The target is a bacterial YdhG-like domain-containing protein: MRAADPDALVADHPARAEIDALRRLILAADPAIEEGVKWNAPSYRCGEWFATFHLRAKPGVQIILHRGAKVRPDGVAGIDDPKGLLQWLDPNRASVRFTTLVDIEAHAGAFQAILRQWLARL

The starting binder is an antibody Fv: VH: EVQLVQSGAEVKKPGESLKISCKGSGYTLASYAVGWVRQMPGKGLEWMGMIYPLQGVTYYSEKFKVQVTISADKSISTAYLQWSSLKASDTAMYYCARTSEDDPRAFHYWGQGTLVTVSS VL: DIVMTQTPLSLSVTPGQPASISCRSSQSLDDYREKDLLHWYLQKPGQSPQLLIYEASNRFSGVPDRFSGSGSGTDFTLKISRVEAEDVGVYYCMQGLFYPRTFGQGTKVEIK

This is the structural model for those sequences.
């Protein structure tokens, strides 16, 4: 079996440009972040898996912030989100959605600030 | 085995307060959610809201958000549904239900129901 | 809110014959982990609801294998291969992806 390839998974995606911009922002948030594949989508780890694209979501591009596969009893608390980018799915999972490159650029700093806070709670 | 036991039937008048309970047994309190579901006489099921007792996080249906308070006391494995001022339209069967420890948001276990009757 | 639409709303079945219930969601229930967060419950007369199928196709513990679920995205089906008298009641689908969680209207299954 060949290793899963994030580039191959997004190659024909209608929002490829937006996905690639977000992939770069995630990797740039901290030098320890690594890209891989989970659930047939580009996914990110820093010790533990914490972010995964939902490539089938509509509209736009959706990223799920999570804390890996393990059940975590403590939840994620205290994330400062002044722009309201997070939509919480449960105490350990939140969704971020972007529609255009302009939207991504406008919120790039806020998104990366959220990622760094999330990493501290892994 | 997991069991959810609800408090007994209630007969109330409009304007009165009420707090009904759902006590769990057969499991360790963890990152489960306990939901409340209303069934009006002869009608289907309505999701009212859900609490994660360990984290203290509560989610409401907008329809019920200002009508009821969902709470829990994790020290006795009990969830609550409470009204500050009942209306006749609150007459219904109320079920509590618990999710599994897995990510799916299905209600794996259900209480026996609490019938609430509000009449003038 | 996500609308869950069940068809038919009522079903009369000869014992031993198959039954099929459809549930349609107003939005896709496919989550990032490649799971469809669509669940089926049965409420027998005078009883609490009980889980039959979770995540579209997984039978809950103790549920007979004559019950099966299928479908993905927005269209889901519950099938009973051979209906028995104990299968009488109201069947509900529920989506578990969006807040608020929402139920279908219910499908009443009777023996004729």
């Amino acid at each position: 079996m060949r290793a899963a390839d994030p580039d191959a998974l997004v190659a024909d995606h209608p929002a490829r440009a937006e996905i690639d911009a977000l992939r770069r922002l995630i990797l740039a948030a901290d030098p320890a972040i690594e890209e891989g594949v989970k659930w047939n989508a580009p996914s990110y780890r820093c010790g533990e898996w914490f972010a995964t694209f939902h490539l089938r979501a509509k509209p736009g591009v959706q990223i799920i912030l999570h804390r890996g596969a393990k059940v975590r009893p403590d939840g994620v608390a205290g994330i400062d989100d002044p722009k309201g980018l997070l939509q919480w799915l449960d105490p350990n999972r939140a969704s971020v959605r972007f529609t255009t490159l302009v939207d991504i650029e406008a919120h790039a700093g806020a998104f990366q600030a959220i990622l760094r806070q999330w990493l501290a709670r892994l | 085995e997991v069991q959810l036991v609800q408090s007994g039937a209630e007969v109330k008048k409009p304007g009165e307060s009420l707090k009904i309970s759902c006590k769990g047994s057969g499991y360790t309190l963890a990152s489960y959610a306990v939901g409340w579901v209303r069934q009006m006489p002869g009608k289907g099921l309505e999701w009212m809201g859900m609490i994660y007792p360990l984290q203290g996080v509560t989610y409401y249906s907008e329809k019920f958000k200002v009508q009821v308070t969902i709470s829990a006391d994790k020290s006795i494995s009990t969830a609550y549904l409470q009204w500050s001022s009942l209306k006749a339209s609150d007459t219904a069967m109320y079920y509590c239900a618990r999710t599994s420890e897995d990510d799916p948001r299905a209600f794996h276990y259900w209480g026996q129901g609490t019938l609430v009757t509000v009449s003038s | 809110d996500i609308v869950m639409t069940q068809t038919p709303l009522s079903l009369s079945v000869t014992p031993g014959q198959p039954a099929s219930i459809s549930c349609r969601s107003s939005q896709s229930l496919d989550d990032y982990r490649e799971k469809d967060l669509l669940h089926w419950y049965l409420q027998k007369p005078g009883q609490s609801p009980q889980l039959l199928i979770y995540e579209a196709s997984n039978r809950f513990s103790g549920v007979p294998d004559r019950f099966s679920g299928s479908g993905s995205g927005t269209d889901f089906t519950l099938k009973i291969s051979r209906v028995e008298a104990e299968d009488v009641g109201v069947y509900y689908c529920m989506q578990g992806l969006f807040y608020p969680r929402t139920f279908g209207q219910g499908t009443k299954v009777e023996i004729k």

The site spans strands and loops. The heavy chain meets target Pro73, Asp90, Pro91 and Arg93, while the light chain covers target Trp39, Thr52, His54, Arg56 and Ile64 and reaches Leu89 and Arg93. Numbering is sequential along each chain, with no antibody scheme. All structures and outcomes here are computed predictions, not laboratory measurements.

The first mutant changes heavy-chain serine 31 to alanine, heavy-chain proline 104 to glutamate and light-chain aspartate 30 to glutamate. The serine grazes target Val71 through Pro73, the proline has no stable contact, and the aspartate engages target His54 and Arg56. After these edits, the binder is predicted to hold the target more tightly, and all three are carried forward. Light-chain Glu30 keeps the salt bridge to Arg56, and the pose shifts, bringing heavy-chain Tyr52 onto target Leu89 and heavy-chain Leu54 onto target Gly75. This reseating may explain the gain, but no single edit can be credited.

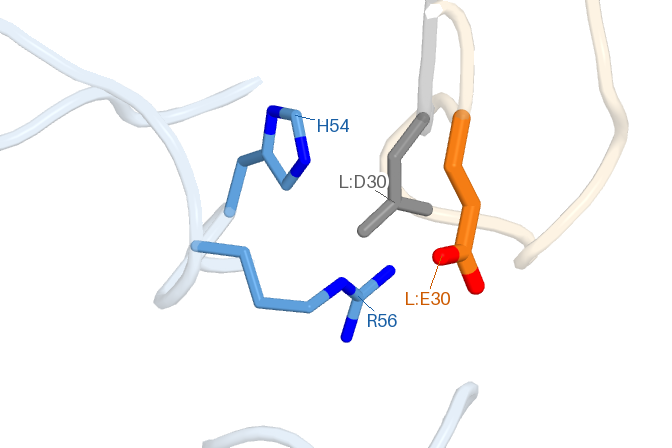
Light-chain aspartate 30 (gray) to glutamate (orange), with target His54 and Arg56 (blue). In every panel, a dashed line is a polar contact in that particular model; the description keeps to bonds found in a majority of the models.

The next mutant changes heavy-chain tyrosine 52 to leucine, heavy-chain glutamine 55 to phenylalanine and light-chain glutamate 34 to tyrosine. Heavy-chain Tyr52 lies along target Trp88 through Pro91, the glutamine hydrogen-bonds to the target backbone at Val76 and Pro91, and the glutamate pairs with target Arg56. The modelled grip loosens greatly, and the edits are dropped. No reliable pose emerges, perhaps because several polar interactions are removed at once.

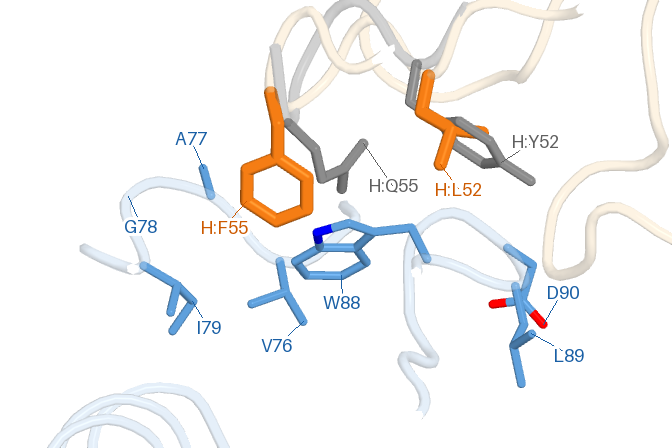
Heavy-chain glutamine 55 to phenylalanine and tyrosine 52 to leucine, overlaid on the earlier pose near target Val76, Trp88 and Leu89.

Now take heavy-chain arginine 105 to valine. The arginine rests against target Leu89. The computed verdict is sharply reduced binding, so arginine stays. The mutant cannot be placed with confidence; a short, branched valine probably lacks the reach, and it offers no positive charge to nearby target Asp90.

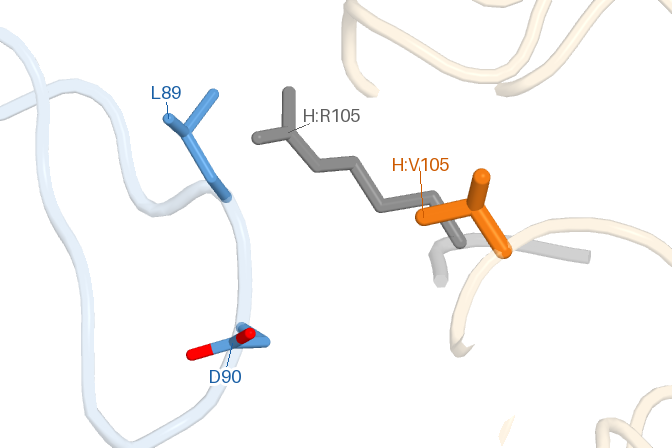
Heavy-chain arginine 105 to valine, with target Leu89 and Asp90.

Consider heavy-chain tyrosine 52 to phenylalanine. Besides covering target Trp88 through Pro91, the tyrosine hydrogen-bonds to the backbone of Leu89. With this edit, the target is expected to find the binder a tighter partner, making it the best design so far. Phenylalanine touches the same four residues without the hydrogen bond. The ring seems to be what matters, and the hydroxyl may not repay the cost of leaving water.

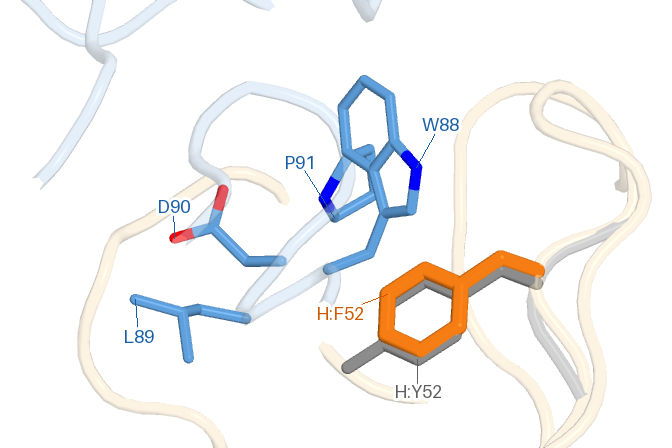
Heavy-chain tyrosine 52 to phenylalanine, with target Trp88 through Pro91.

Another mutant combines heavy-chain phenylalanine 52 to valine with light-chain aspartate 31 to serine and tyrosine 99 to phenylalanine. Heavy-chain Phe52 has the contacts just described, the aspartate's backbone bonds to target Arg56, and the tyrosine meets target Gln87 and the backbone of Trp88. Together, the edits are a large predicted setback and are discarded. No dependable pose remains. Losing the heavy-chain ring is a plausible cause, though it is not tested alone.

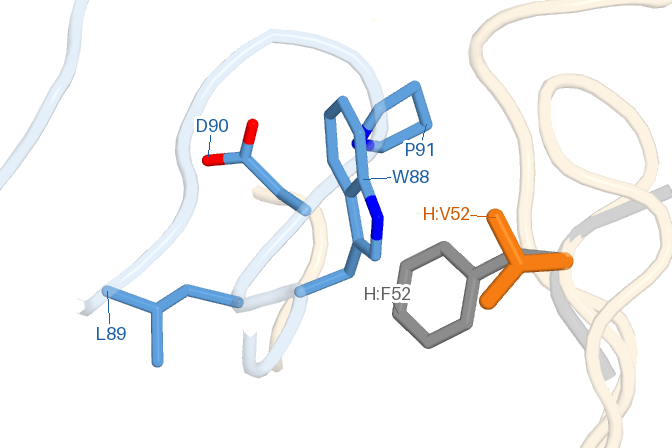
Heavy-chain phenylalanine 52 to valine, overlaid on the earlier pose beside target Trp88 through Pro91.

Next comes light-chain arginine 33 to methionine. The arginine leans on target Trp39. Predicted engagement fades steeply, and arginine is retained. Methionine still touches Trp39 and adds target Ala69, while neighboring light-chain Tyr32 trades Trp39 for target His66 and Arg93. These modest changes do not explain so large a loss.

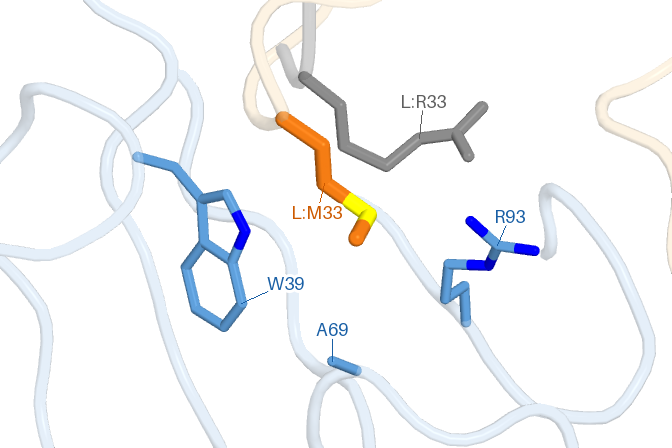
Light-chain arginine 33 to methionine, with target Trp39, Ala69 and Arg93.

The following mutant changes heavy-chain leucine 29 to serine, heavy-chain alanine 33 to valine and light-chain glycine 96 to serine. The alanine brushes target Pro91; the others make no lasting contact. The binder is now modelled to hold on more tightly than the best design so far, and all three edits are kept. Heavy-chain Ser29 touches target Pro73 and hydrogen-bonds to its backbone, and heavy-chain Val33 and Ala31 take over Pro91 from Phe52. Light-chain Ser96 gains no contact. A closer fit around the two prolines may be responsible.

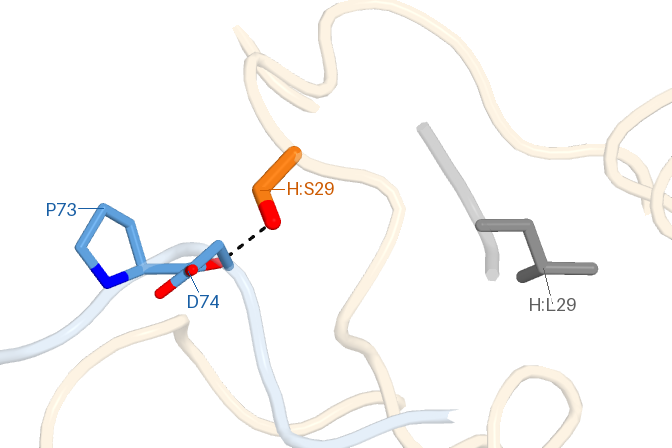
Heavy-chain leucine 29 to serine near target Pro73 and Asp74, with the old binder overlaid on the new pose.

Turn to light-chain tyrosine 32 to serine. The tyrosine contacts target Trp39, Thr52, His54, Ile64 and His66, and both touches and hydrogen-bonds to Arg93. The predicted grip loosens drastically, so tyrosine stays. No trustworthy pose is found, presumably because serine is far too small to cover this broad, partly aromatic patch.

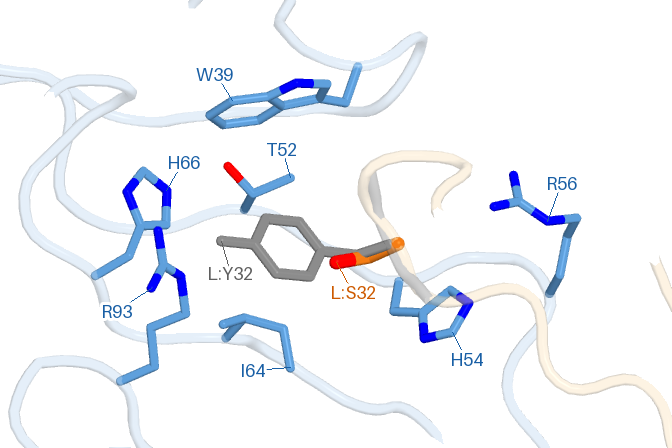
Light-chain tyrosine 32 to serine, overlaid on the earlier pose among target Trp39, His54, Ile64 and Arg93.

Now combine heavy-chain serine 29 to leucine, heavy-chain aspartate 102 to threonine and light-chain arginine 33 to glutamine. The serine bonds to target Pro73, the aspartate grazes target Val71, and the arginine lies on target Trp39 near the similarly charged Arg93. The computed verdict is roughly unchanged binding, and the edits are not adopted. The Pro73 bond disappears, threonine still grazes Val71, and glutamine keeps Trp39. Unless the edits offset one another, neither that bond nor the arginine's charge appears essential.

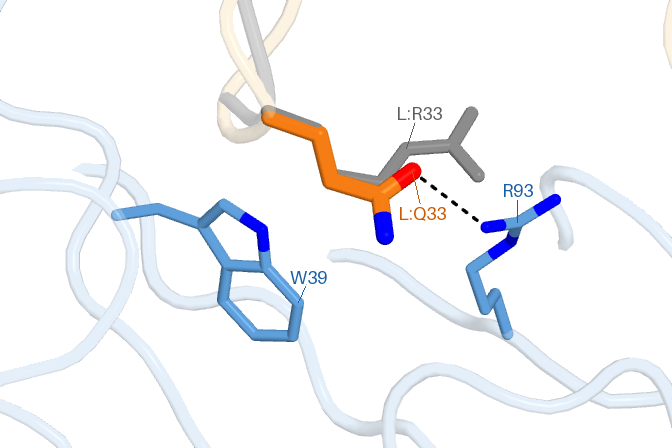
Light-chain arginine 33 to glutamine, with target Trp39 and Arg93.

A heavy-chain mutant changes serine 29 to asparagine, phenylalanine 52 to leucine and valine 57 to glutamate. On the target, the old residues touch Pro73, Trp88 through Asp90, and Trp88, respectively. The target is expected to find this mutant a looser partner, and it is set aside. Asparagine only skims Pro73, leucine exchanges Leu89 for Pro91, and glutamate remains on Trp88. Losing a flat ring or placing a charge against tryptophan could each contribute.

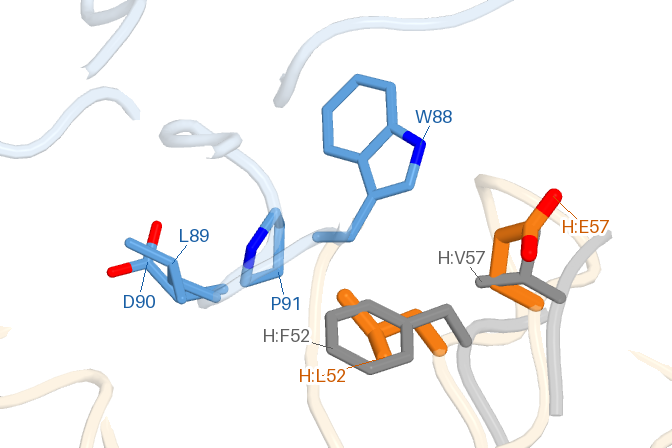
Heavy-chain phenylalanine 52 to leucine and valine 57 to glutamate, with target Trp88 through Pro91.

Next are heavy-chain leucine 54 to glutamate, heavy-chain tyrosine 59 to asparagine and light-chain arginine 101 to glutamine. The leucine covers target Gly75 and Ala77, the tyrosine lies against target Gln87 and Trp88 and bonds to the latter's backbone, and the arginine brushes target Leu89. These edits are a major setback for modelled binding and are rejected. Glutamate loses Gly75, asparagine scarcely reaches Trp88, and glutamine has no stable contact. One likely cost is a carboxylate against a nonpolar stretch of loop, near acidic target Asp74.

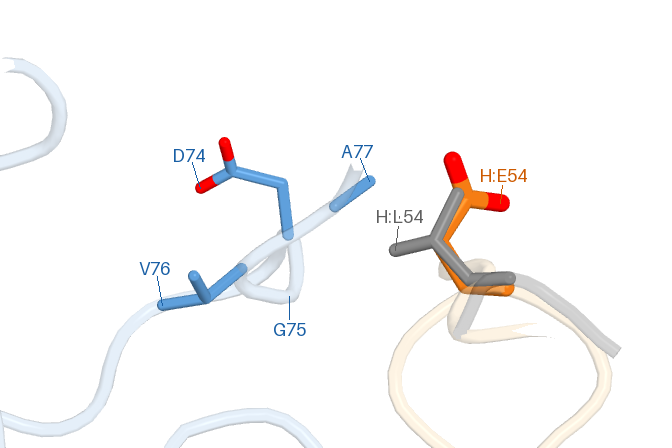
Heavy-chain leucine 54 to glutamate, with target Asp74 through Ala77.

Consider heavy-chain serine 29 to leucine and phenylalanine 52 to tyrosine, with light-chain arginine 33 to glutamate. The old residues meet target Pro73, Trp88 through Asp90, and Trp39, respectively. Predicted engagement fades severely, and the best design so far stands. There is no reliable pose to inspect. Both heavy-chain edits restore residues tolerated earlier, so suspicion falls on the charge reversal, although nearby target Arg93 might have seemed to welcome it.

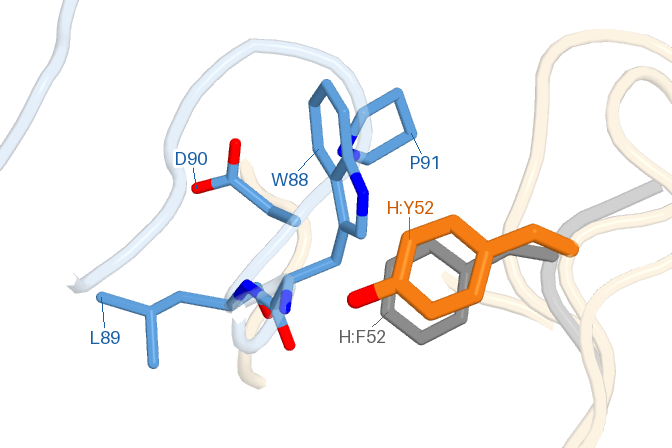
Heavy-chain phenylalanine 52 to tyrosine, overlaid on the earlier pose beside target Trp88 through Pro91.

Another heavy-chain mutant changes tyrosine 59 to isoleucine, aspartate 102 to glutamine and aspartate 103 to glutamate. The tyrosine engages target Gln87 and Trp88, the first aspartate grazes target Val71, and the second forms a salt bridge with target Arg93. The binder is predicted to hold on about as tightly as before, and the edits are not kept. Isoleucine only skims Trp88, glutamine still grazes Val71, and the salt bridge vanishes. The lost interactions may add little, as is common for polar contacts competing with water.

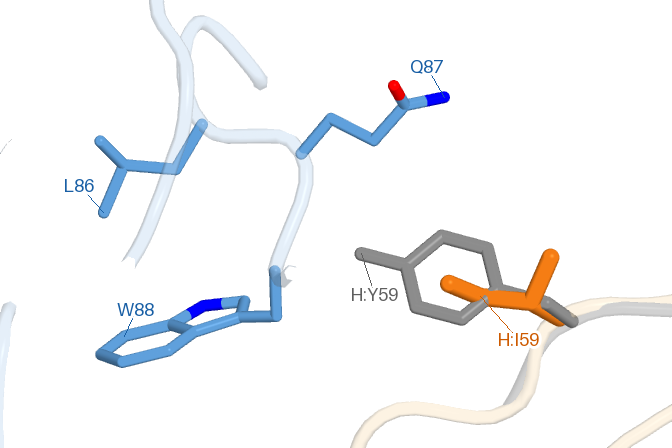
Heavy-chain tyrosine 59 to isoleucine, with target Leu86, Gln87 and Trp88.

Take light-chain tyrosine 99 to serine. The tyrosine rests on target Gln87 and hydrogen-bonds to the backbone of Trp88. The modelled grip neither tightens nor loosens appreciably, and tyrosine stays. Serine makes only glancing contact with Gln87, suggesting that this ring and its bond are dispensable.

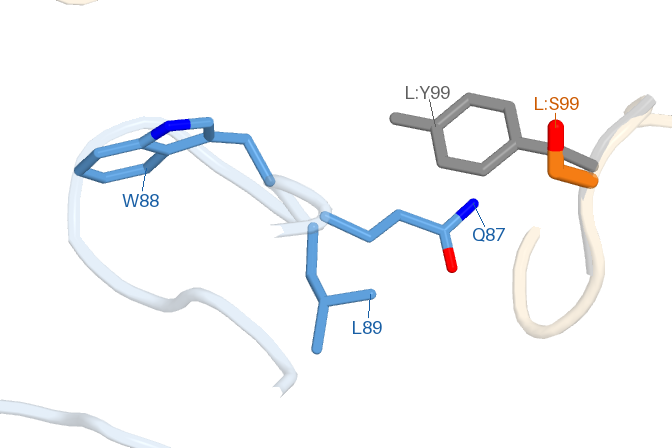
Light-chain tyrosine 99 to serine, with target Gln87, Trp88 and Leu89.

The best design overall, predicted to bind far better than the start, carries heavy-chain Ser29, Ala31, Val33, Phe52 and Glu104, with light-chain Glu30 and Ser96: VH: EVQLVQSGAEVKKPGESLKISCKGSGYTSAAYVVGWVRQMPGKGLEWMGMIFPLQGVTYYSEKFKVQVTISADKSISTAYLQWSSLKASDTAMYYCARTSEDDERAFHYWGQGTLVTVSS VL: DIVMTQTPLSLSVTPGQPASISCRSSQSLEDYREKDLLHWYLQKPGQSPQLLIYEASNRFSGVPDRFSGSGSGTDFTLKISRVEAEDVGVYYCMQSLFYPRTFGQGTKVEIK

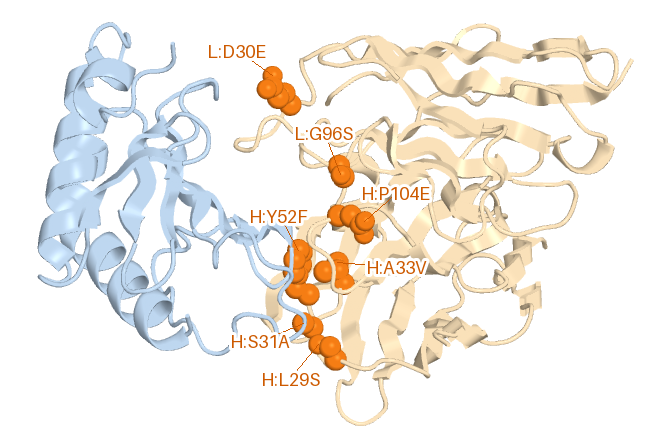
The final complex, with the target pale blue, the binder pale orange and side chains that differ from the start as orange spheres.

For this target, the predictions favor three anchors: a large aromatic at light-chain 32 for the patch around target Trp39 and His54, phenylalanine at heavy-chain 52 along target Trp88 through Asp90, and a long, positive arginine at heavy-chain 105 beside target Leu89 and Asp90. More tentatively, from combined edits, they favor nonpolar side chains at heavy-chain 31, 33, 54 and 57, and glutamate at light-chain 30 facing target Arg56. Heavy-chain 59, 102 and 103 and light-chain 99 appear tolerant. At light-chain 33, they favor arginine, or perhaps glutamine, over methionine and probably glutamate. They argue against shrinking the anchors and, less firmly, against placing acidic side chains on target Trp88 or the loop at Gly75 and Ala77.